Tuning a helical minibinder against a Leviviricetes coat protein

The starting design was a 91-residue minibinder that laid two helices across the strands and neighbouring loops of a coat protein from Leviviricetes, a class of RNA phages. Every structure and binding outcome described here was predicted by computer, and none was measured.

Target sequence: MAYTLTDPISITIDGVAHSLKRVNQDAYGSEYLDRSTSALYEVRMKIRHTKEASKIGQIRMDRHNVELTKTVYGSGINPDVVTQAYIVIRNGYNAPTADTQKLSSGLVAALTADNLTGVINWQN

Starting design: SSHNRYRRNNQVMIQLENLYHEMMDAYDQFEERNEDSDSESVYERLEEMDDLLEEMNELIDDFMHDPSDPDEVMEKAQELRDRFYEVLEAQ

Predicted starting complex, target first:
Amino acid sequence: MAYTLTDPISITIDGVAHSLKRVNQDAYGSEYLDRSTSALYEVRMKIRHTKEASKIGQIRMDRHNVELTKTVYGSGINPDVVTQAYIVIRNGYNAPTADTQKLSSGLVAALTADNLTGVINWQN
Amino acid sequence: SSHNRYRRNNQVMIQLENLYHEMMDAYDQFEERNEDSDSESVYERLEEMDDLLEEMNELIDDFMHDPSDPDEVMEKAQELRDRFYEVLEAQ
Repeated sequence: MAYTLTDPISITIDGVAHSLKRVNQDAYGSEYLDRSTSALYEVRMKIRHTKEASKIGQIRMDRHNVELTKTVYGSGINPDVVTQAYIVIRNGYNAPTADTQKLSSGLVAALTADNLTGVINWQN
Repeated sequence: SSHNRYRRNNQVMIQLENLYHEMMDAYDQFEERNEDSDSESVYERLEEMDDLLEEMNELIDDFMHDPSDPDEVMEKAQELRDRFYEVLEAQ
């Protein structure tokens, strides 16, 4: 049974569930947006897929970029405030899906709230 | 308006993706036509085109994350395209 990304995608930020509806899609990616949870900000997810050119002597790679962006609307002289996080996954064109998913899941699990706070505060 | 800017950025993304895939197709055809070649010139051209394709891919990723200047990204993409075809069509 093959999984398919849902429309909408539910994303919880600071305990608030956001329902991001698909607003754009083509062969190379998609975009999801929630502007209904708050009048003060929007939450947007972008997904891009591409096939990379191979370096000589290297296996051709697929690239998957998944971005989440929160934009707090400005007013008057105050600009919008944008916060963004994304992951780029690269896999060999014939790599088993499970192997790529397991590595990616390991990274996601390592990015706990404490570790994210550390990274944001310049720990390494 | 932010709606008009959003629509312009989406149109630019579509144009950039189409351009990248056109260049990838041309690269694959060049590689196929020359698959039996031992020419140092062919290997150097393949390597240079490969690097230009990666620059294009990174440019598109950067624009996806920060679509603040669609005219600038298109200008840079066109320059990369021009350099790519100069290498592809070299005598």

On the binder's first helix, Tyr6 rested against target Glu31 and Arg44, Glu17 paired with target Arg48, and Tyr20 and Met24 met the target's Lys51 to Ala53 stretch. The second helix offered acidic side chains to target Lys55, Arg48 and Arg63, while its Met64 and His65 lay on the strands.

The first round changed the binder's Tyr20 to Gln and Leu53 to Ile, and predicted affinity decreased. Tyr20 had hydrogen-bonded to the backbone of target Lys51, and Leu53 had packed against target Ala53. The variant could not be placed reliably, so any new contacts were unknown. Isoleucine branches close to the backbone and may have fitted less well than leucine, but either mutation could have been responsible. The starting sequence remained the working design.

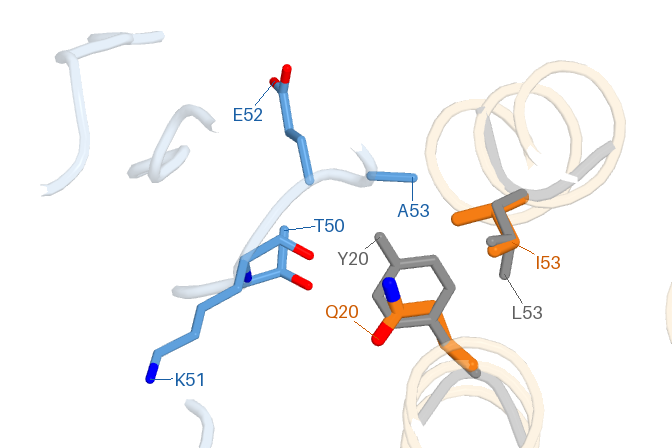
Tyr20 to Gln and Leu53 to Ile, laid onto the earlier pose near target Thr50 to Ala53, with old side chains gray, new ones orange and target residues blue. Here and below, any dashes link polar atoms that lie close in one sampled model; the text counts only contacts that most of the models share.

Met24 to Val with Ile60 to Met left predicted affinity essentially unchanged. Valine gave up methionine's packing on target Glu52 and Ala53 and only grazed Lys51, while Met60 left target Arg48 and brushed Thr50. Two polar links to Arg48 also disappeared. New packing by binder Met13 and Tyr20 may have compensated, but the pair was not kept.

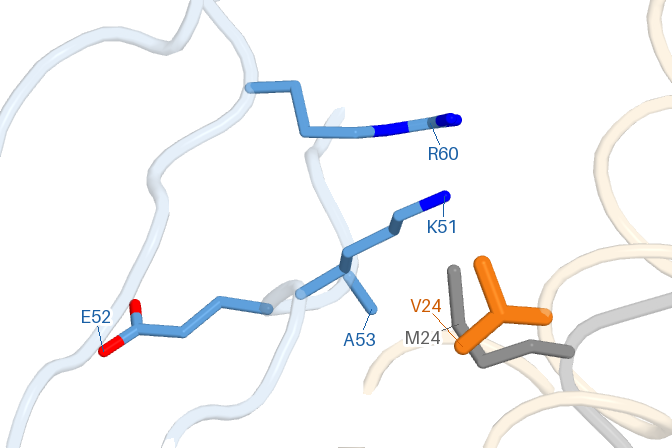
Met24 to Val beside target Lys51, Glu52, Ala53 and Arg60.

Predicted affinity was lower when binder Met24 and Leu53 both became Gln, and no dependable pose emerged. These side chains, one from each helix, had shared the methyl group of target Ala53. Polar amides were plausibly poor substitutes on that small nonpolar patch, and the working design stood.

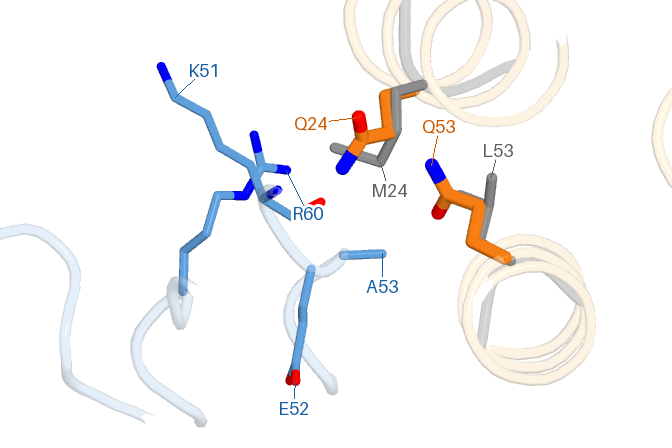
Met24 to Gln and Leu53 to Gln, overlaid on the earlier pose near target Glu52 and Ala53.

Round four combined Asp50 to Tyr with Met64 to Phe, and predicted affinity increased. Asp50 had touched only target Lys55, hydrogen-bonding to its backbone; tyrosine lost that bond but spread across Ala53, Ser54 and Lys55. Phe64 preserved methionine's backbone hydrogen bond to target Lys46 and its packing on Lys46, Ile47, Arg48 and Asn65, and also reached Glu67. Both rings probably helped by covering more surface, although their shares could not be separated. This became the working design.

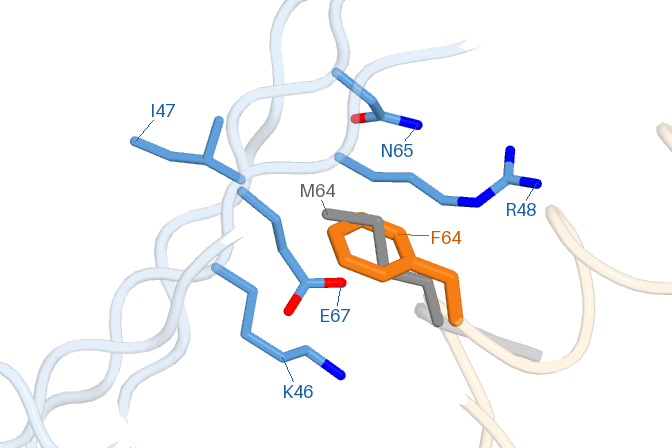
Met64 to Phe against target Lys46, Ile47, Arg48, Asn65 and Glu67.

With Glu17 to Arg and Leu46 to Glu, predicted affinity decreased sharply. Binder Glu17 had been lying on target Tyr28, near the like charge of Asp26, and Leu46 had just reached target Ile56. The variant had no trustworthy pose and was dropped. Arginine might have been repelled by nearby target Arg48, or the new glutamate might have disturbed a nonpolar site.

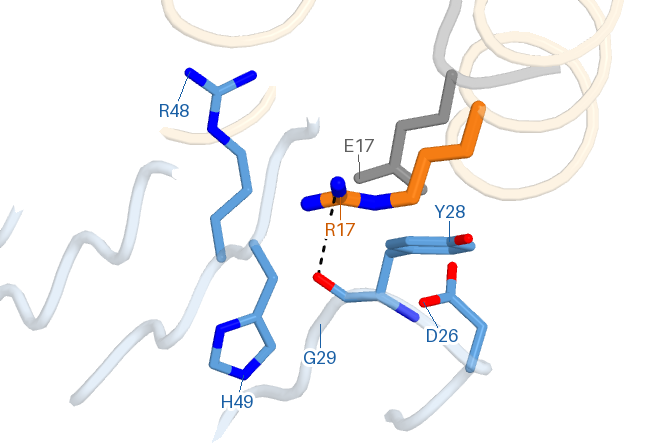
Glu17 to Arg near target Asp26, Tyr28 and Arg48.

Glu54 to Asp and Asn57 to Gln, both on the second helix, made little difference to predicted affinity. Shortening residue 54 removed only a marginal contact with target Ala53, and lengthening residue 57 exchanged a hydrogen bond to target Arg48 for packing on Glu52. The trade appeared even, and neither mutation was retained.

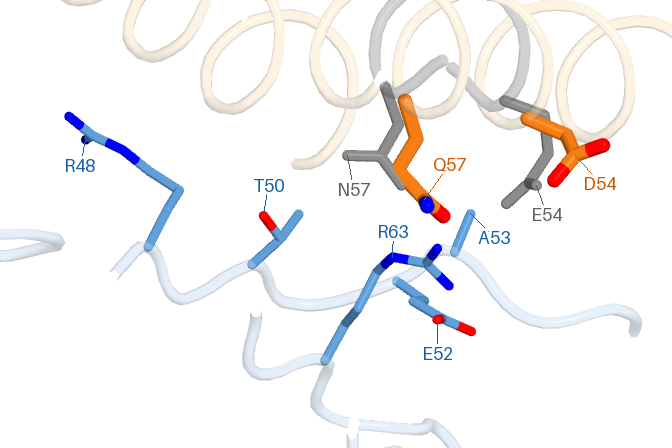
Asn57 to Gln and Glu54 to Asp near target Arg48, Glu52, Ala53 and Arg63.

Predicted affinity increased in round seven, which mutated binder Tyr6 and Glu31 to His. Tyr6 had hydrogen-bonded to target Asn24 and Glu31; the smaller His6 gave up both but kept the packing on target Arg44 and added a hydrogen bond to it. At position 31, a glutamate that scarcely reached target Ile56 and Arg60 became a ring resting on Ile56. A largely uncharged ring may have suited that hydrophobic side chain better. Both histidines were carried forward.

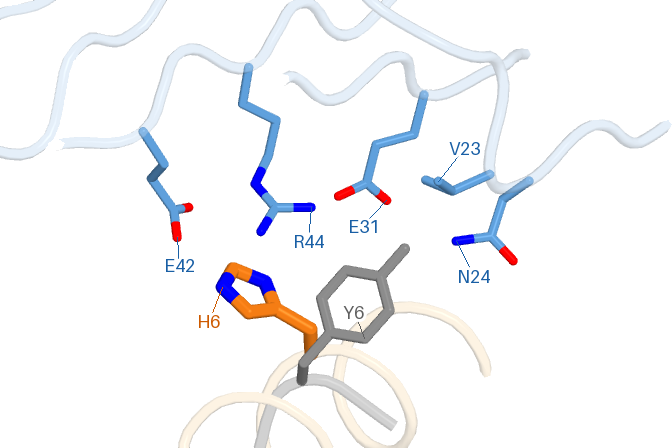
Tyr6 to His among target Asn24, Glu31, Glu42 and Arg44.

Ile14 to Lys together with Pro67 to Ile gave lower predicted affinity. The original residues had only skimmed target Asp26 and Lys46, respectively, and neither replacement held a steady contact, so lysine found no salt bridge with Asp26. Elsewhere, binder Glu61's predecessor Asp61 lost its hydrogen bond to target Asn65, and Phe64 slipped off Glu67, though other contacts formed. The effect may have been indirect, perhaps through the binder loop holding Pro67. The pair was discarded.

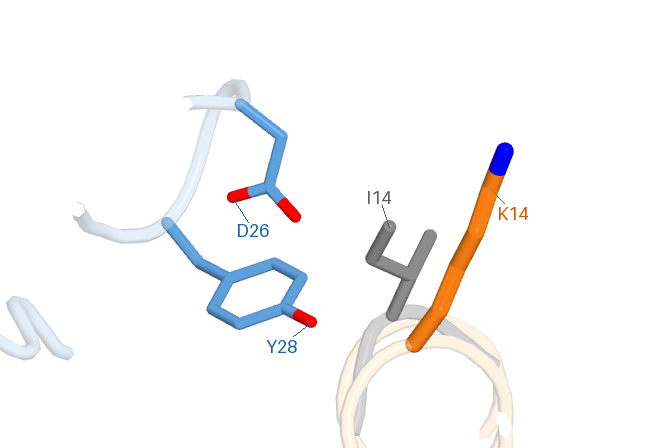
Ile14 to Lys near target Asp26 and Tyr28.

Round nine, Glu17 to Lys with Leu53 to Gln, ended with much lower predicted affinity and no reliable pose. In the working design, Glu17 formed a salt bridge with target Arg48 and Leu53 covered target Ala53. This second setback with a positive residue at 17 was consistent with repulsion from Arg48, although Gln53 had also appeared in an earlier decline. Neither was adopted.

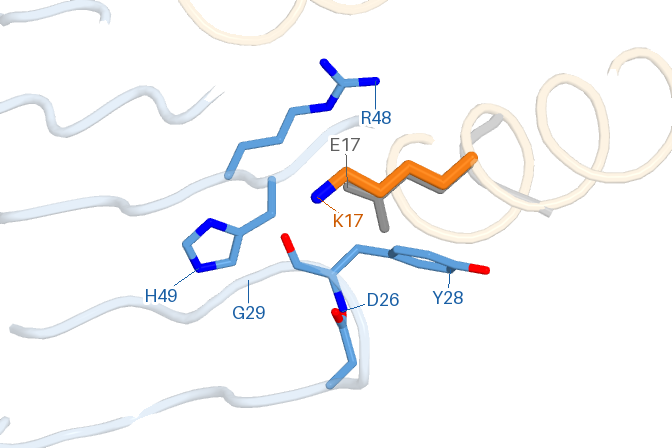
Glu17 to Lys, superimposed on the earlier pose near target Asp26, Tyr28 and Arg48.

Changing Tyr27 to Arg and Ile60 to Gly also brought a large decrease in predicted affinity, and the complex could not be modelled with confidence. Tyr27 had hydrogen-bonded to the backbone of target Ser54, and Ile60 had packed on target Arg48. Arginine added positive charge near target Lys55 and Arg60, while glycine removed a side chain and tends to destabilize helices. Either could explain the loss, and both were left behind.

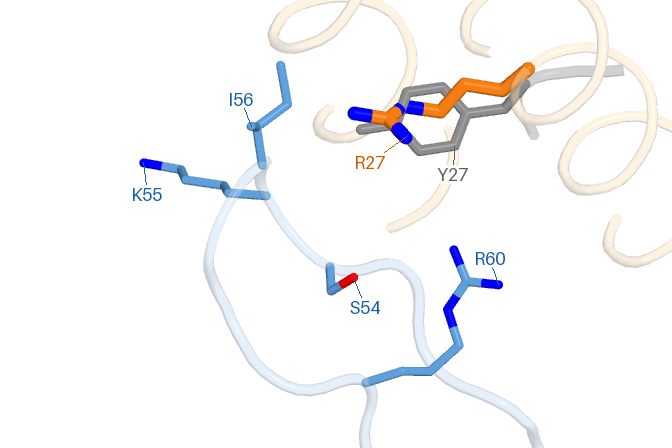
Tyr27 to Arg, placed on the earlier pose beside target Ser54, Lys55, Ile56 and Arg60.

Predicted affinity was higher after Ser2 to Arg and Asp61 to Glu. Serine had made no lasting contact, whereas Arg2 packed on target Tyr73 and formed a salt bridge with Asp80. Glu61, one methylene longer than aspartate, kept the links to target Arg63 and Asn65 and added a salt bridge to Arg48. Extra reach toward an opposite charge plausibly helped at either site, and both mutations entered the working design.

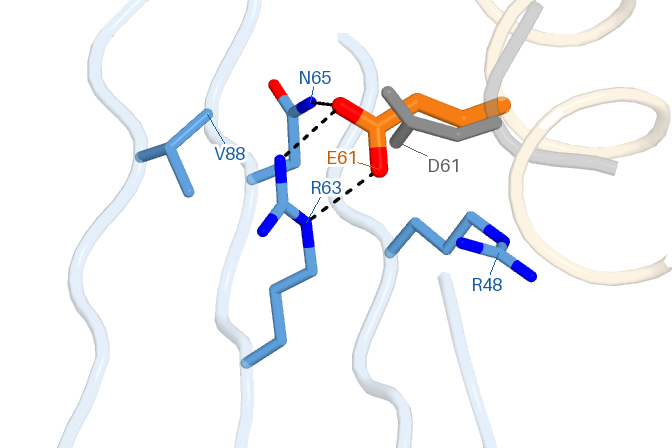
Asp61 to Glu with target Arg48, Arg63, Asn65 and Val88.

When Glu61 to Leu was paired with Phe64 to Ala, predicted affinity decreased steeply and no credible pose remained. Leucine could not reproduce glutamate's bonds to target Arg48, Arg63 and Asn65, and alanine was too small to cover the strand surface under the phenyl ring. The result suggested that this end of the second helix was an anchor, and the working design kept it.

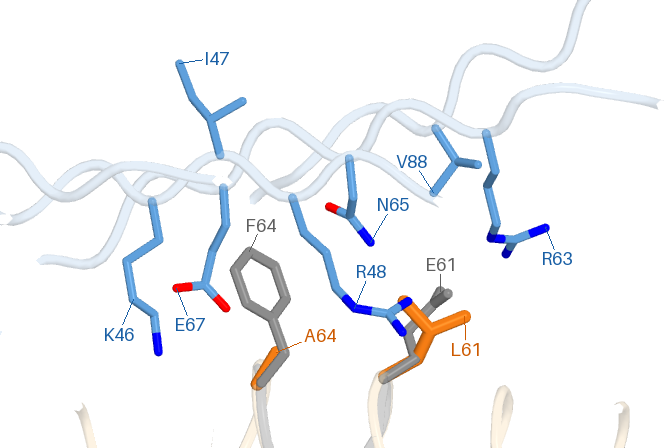
Phe64 to Ala and Glu61 to Leu, laid onto the earlier pose near target Lys46, Arg48, Arg63 and Asn65.

Round thirteen introduced His3 to Glu and Glu17 to Ser, and predicted affinity increased. Previously without a stable partner, binder residue 3 now formed a salt bridge with target Arg35. Ser17 surrendered the salt bridge to target Arg48 but packed against it, as did binder Met13, while Asn57 and Ile60 lost their hold on that arginine. Binder Tyr20 gained a hydrogen bond to the backbone of target Ala53. The small serine may have let the helix resettle; at the least, an acid at 17 was dispensable. Both mutations were kept.

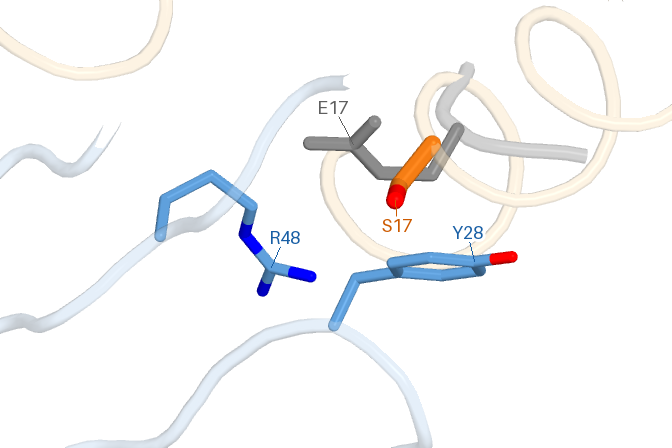
Glu17 to Ser beside target Tyr28 and Arg48.

Leu46 to Ala with Asn57 to Glu gave higher predicted affinity as well. Binder residues 46 and 43 both lost their packing on target Ile56. However, where Asn57 had made only glancing contacts, Glu57 packed on target Glu52 and hydrogen-bonded to the backbone of Ala53. That bond perhaps outweighed the lost packing and the proximity of two acids. The variant became the working design.

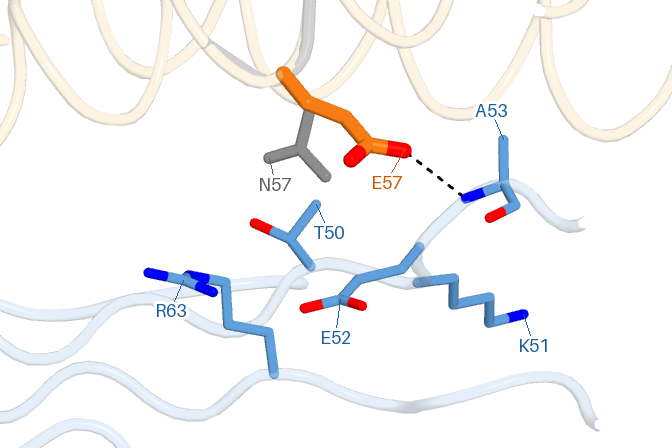
Asn57 to Glu near target Thr50 to Ala53 and Arg63.

Predicted affinity held roughly steady with Tyr20 to Asn and Met24 to Val. Asn20 still packed on target Thr50 and bonded to the backbone of Lys51, losing only the bond to Ala53. Val24 moved from target Glu52 and Ala53 to Lys51, and binder Ser17 gained a hydrogen bond to target Arg48. Smaller residues were evidently tolerated here, but they were not carried forward.

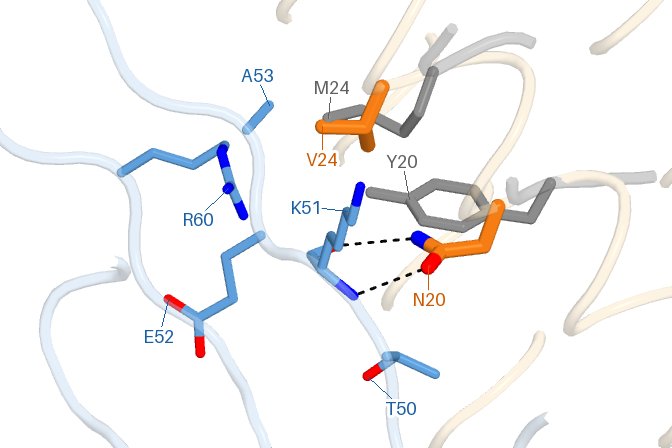
Tyr20 to Asn and Met24 to Val along target Thr50 to Ala53.

In round sixteen, Asn18 to Pro accompanied Met24 to Val, and predicted affinity decreased. Pro18 packed on target Tyr28, which asparagine had only grazed, but Val24 lost target Glu52 and Ala53 and made only faint contact with Lys51 and Arg60. Since Val24 had twice been tolerated, helix strain from proline may have compounded the lost packing. The working design was unchanged.

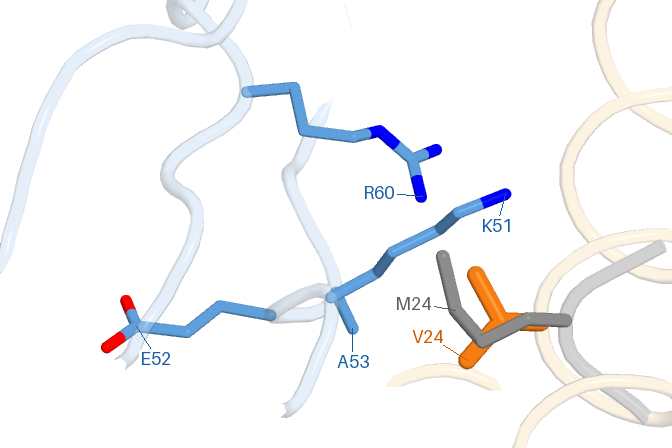
Met24 to Val near target Lys51, Glu52, Ala53 and Arg60.

Ile14 to Ser with Asn18 to Pro produced no appreciable change in predicted affinity, and was not kept. Ser14 packed on target Asp26 as isoleucine had, and Pro18 again met target Tyr28. Binder Ser17 gained a hydrogen bond to target Arg48, while Asn10 lost one to target Asn24. Proline at 18 was therefore not always costly, and the contacts did not fully explain the previous decline.

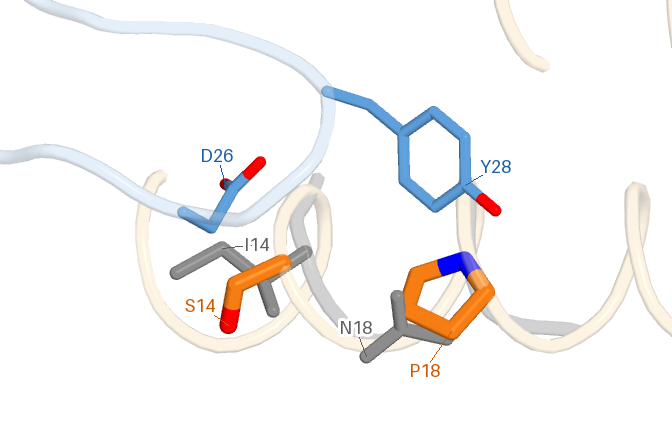
Ile14 to Ser and Asn18 to Pro beside target Asp26 and Tyr28.

The best design overall came from round fourteen and accumulated the mutations of rounds four, seven, eleven, thirteen and fourteen. Its predicted affinity was far higher than that of the start, and its interface was modelled with confidence.

Final design: SRENRHRRNNQVMIQLSNLYHEMMDAYDQFHERNEDSDSESVYERAEEMYDLLEEMEELIEDFFHDPSDPDEVMEKAQELRDRFYEVLEAQ

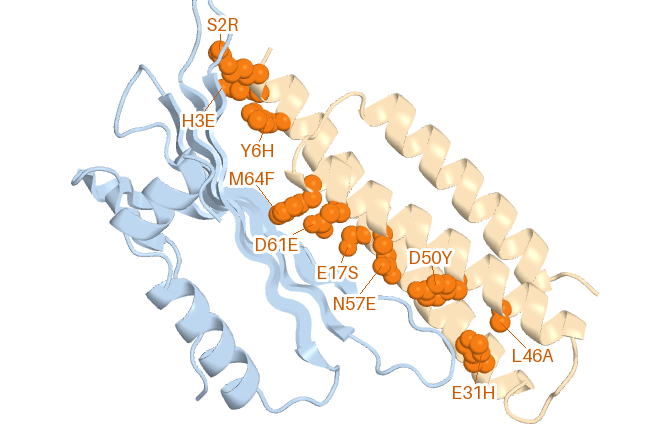
The final complex, with the target pale blue, the binder pale orange and side chains that differ from the start as orange spheres.

Because mutations came in pairs, the preferences of single positions remained inferences. On the target's strands, the predictions favored an aromatic ring at binder position 64 over Lys46 to Arg48, a glutamate at 61 by Arg63 and Asn65, and His65 bonding to Asn65 and Glu67. Around the target's Ala53 loop, they favored packing from binder Tyr50, Leu53 and His31, with Tyr20, Tyr27 and Glu57 bonding to the exposed target backbone; positions 20 and 24 could sometimes be smaller. Near the binder's N-terminus, they favored Arg2 facing target Asp80, Glu3 facing Arg35 and His6 on Arg44, with a small neutral residue at 17 beside target Arg48. They disfavored variants that put a positive charge at 17 or 27, replaced Leu53, introduced glycine at 60, or removed the charge at 61 together with the ring at 64.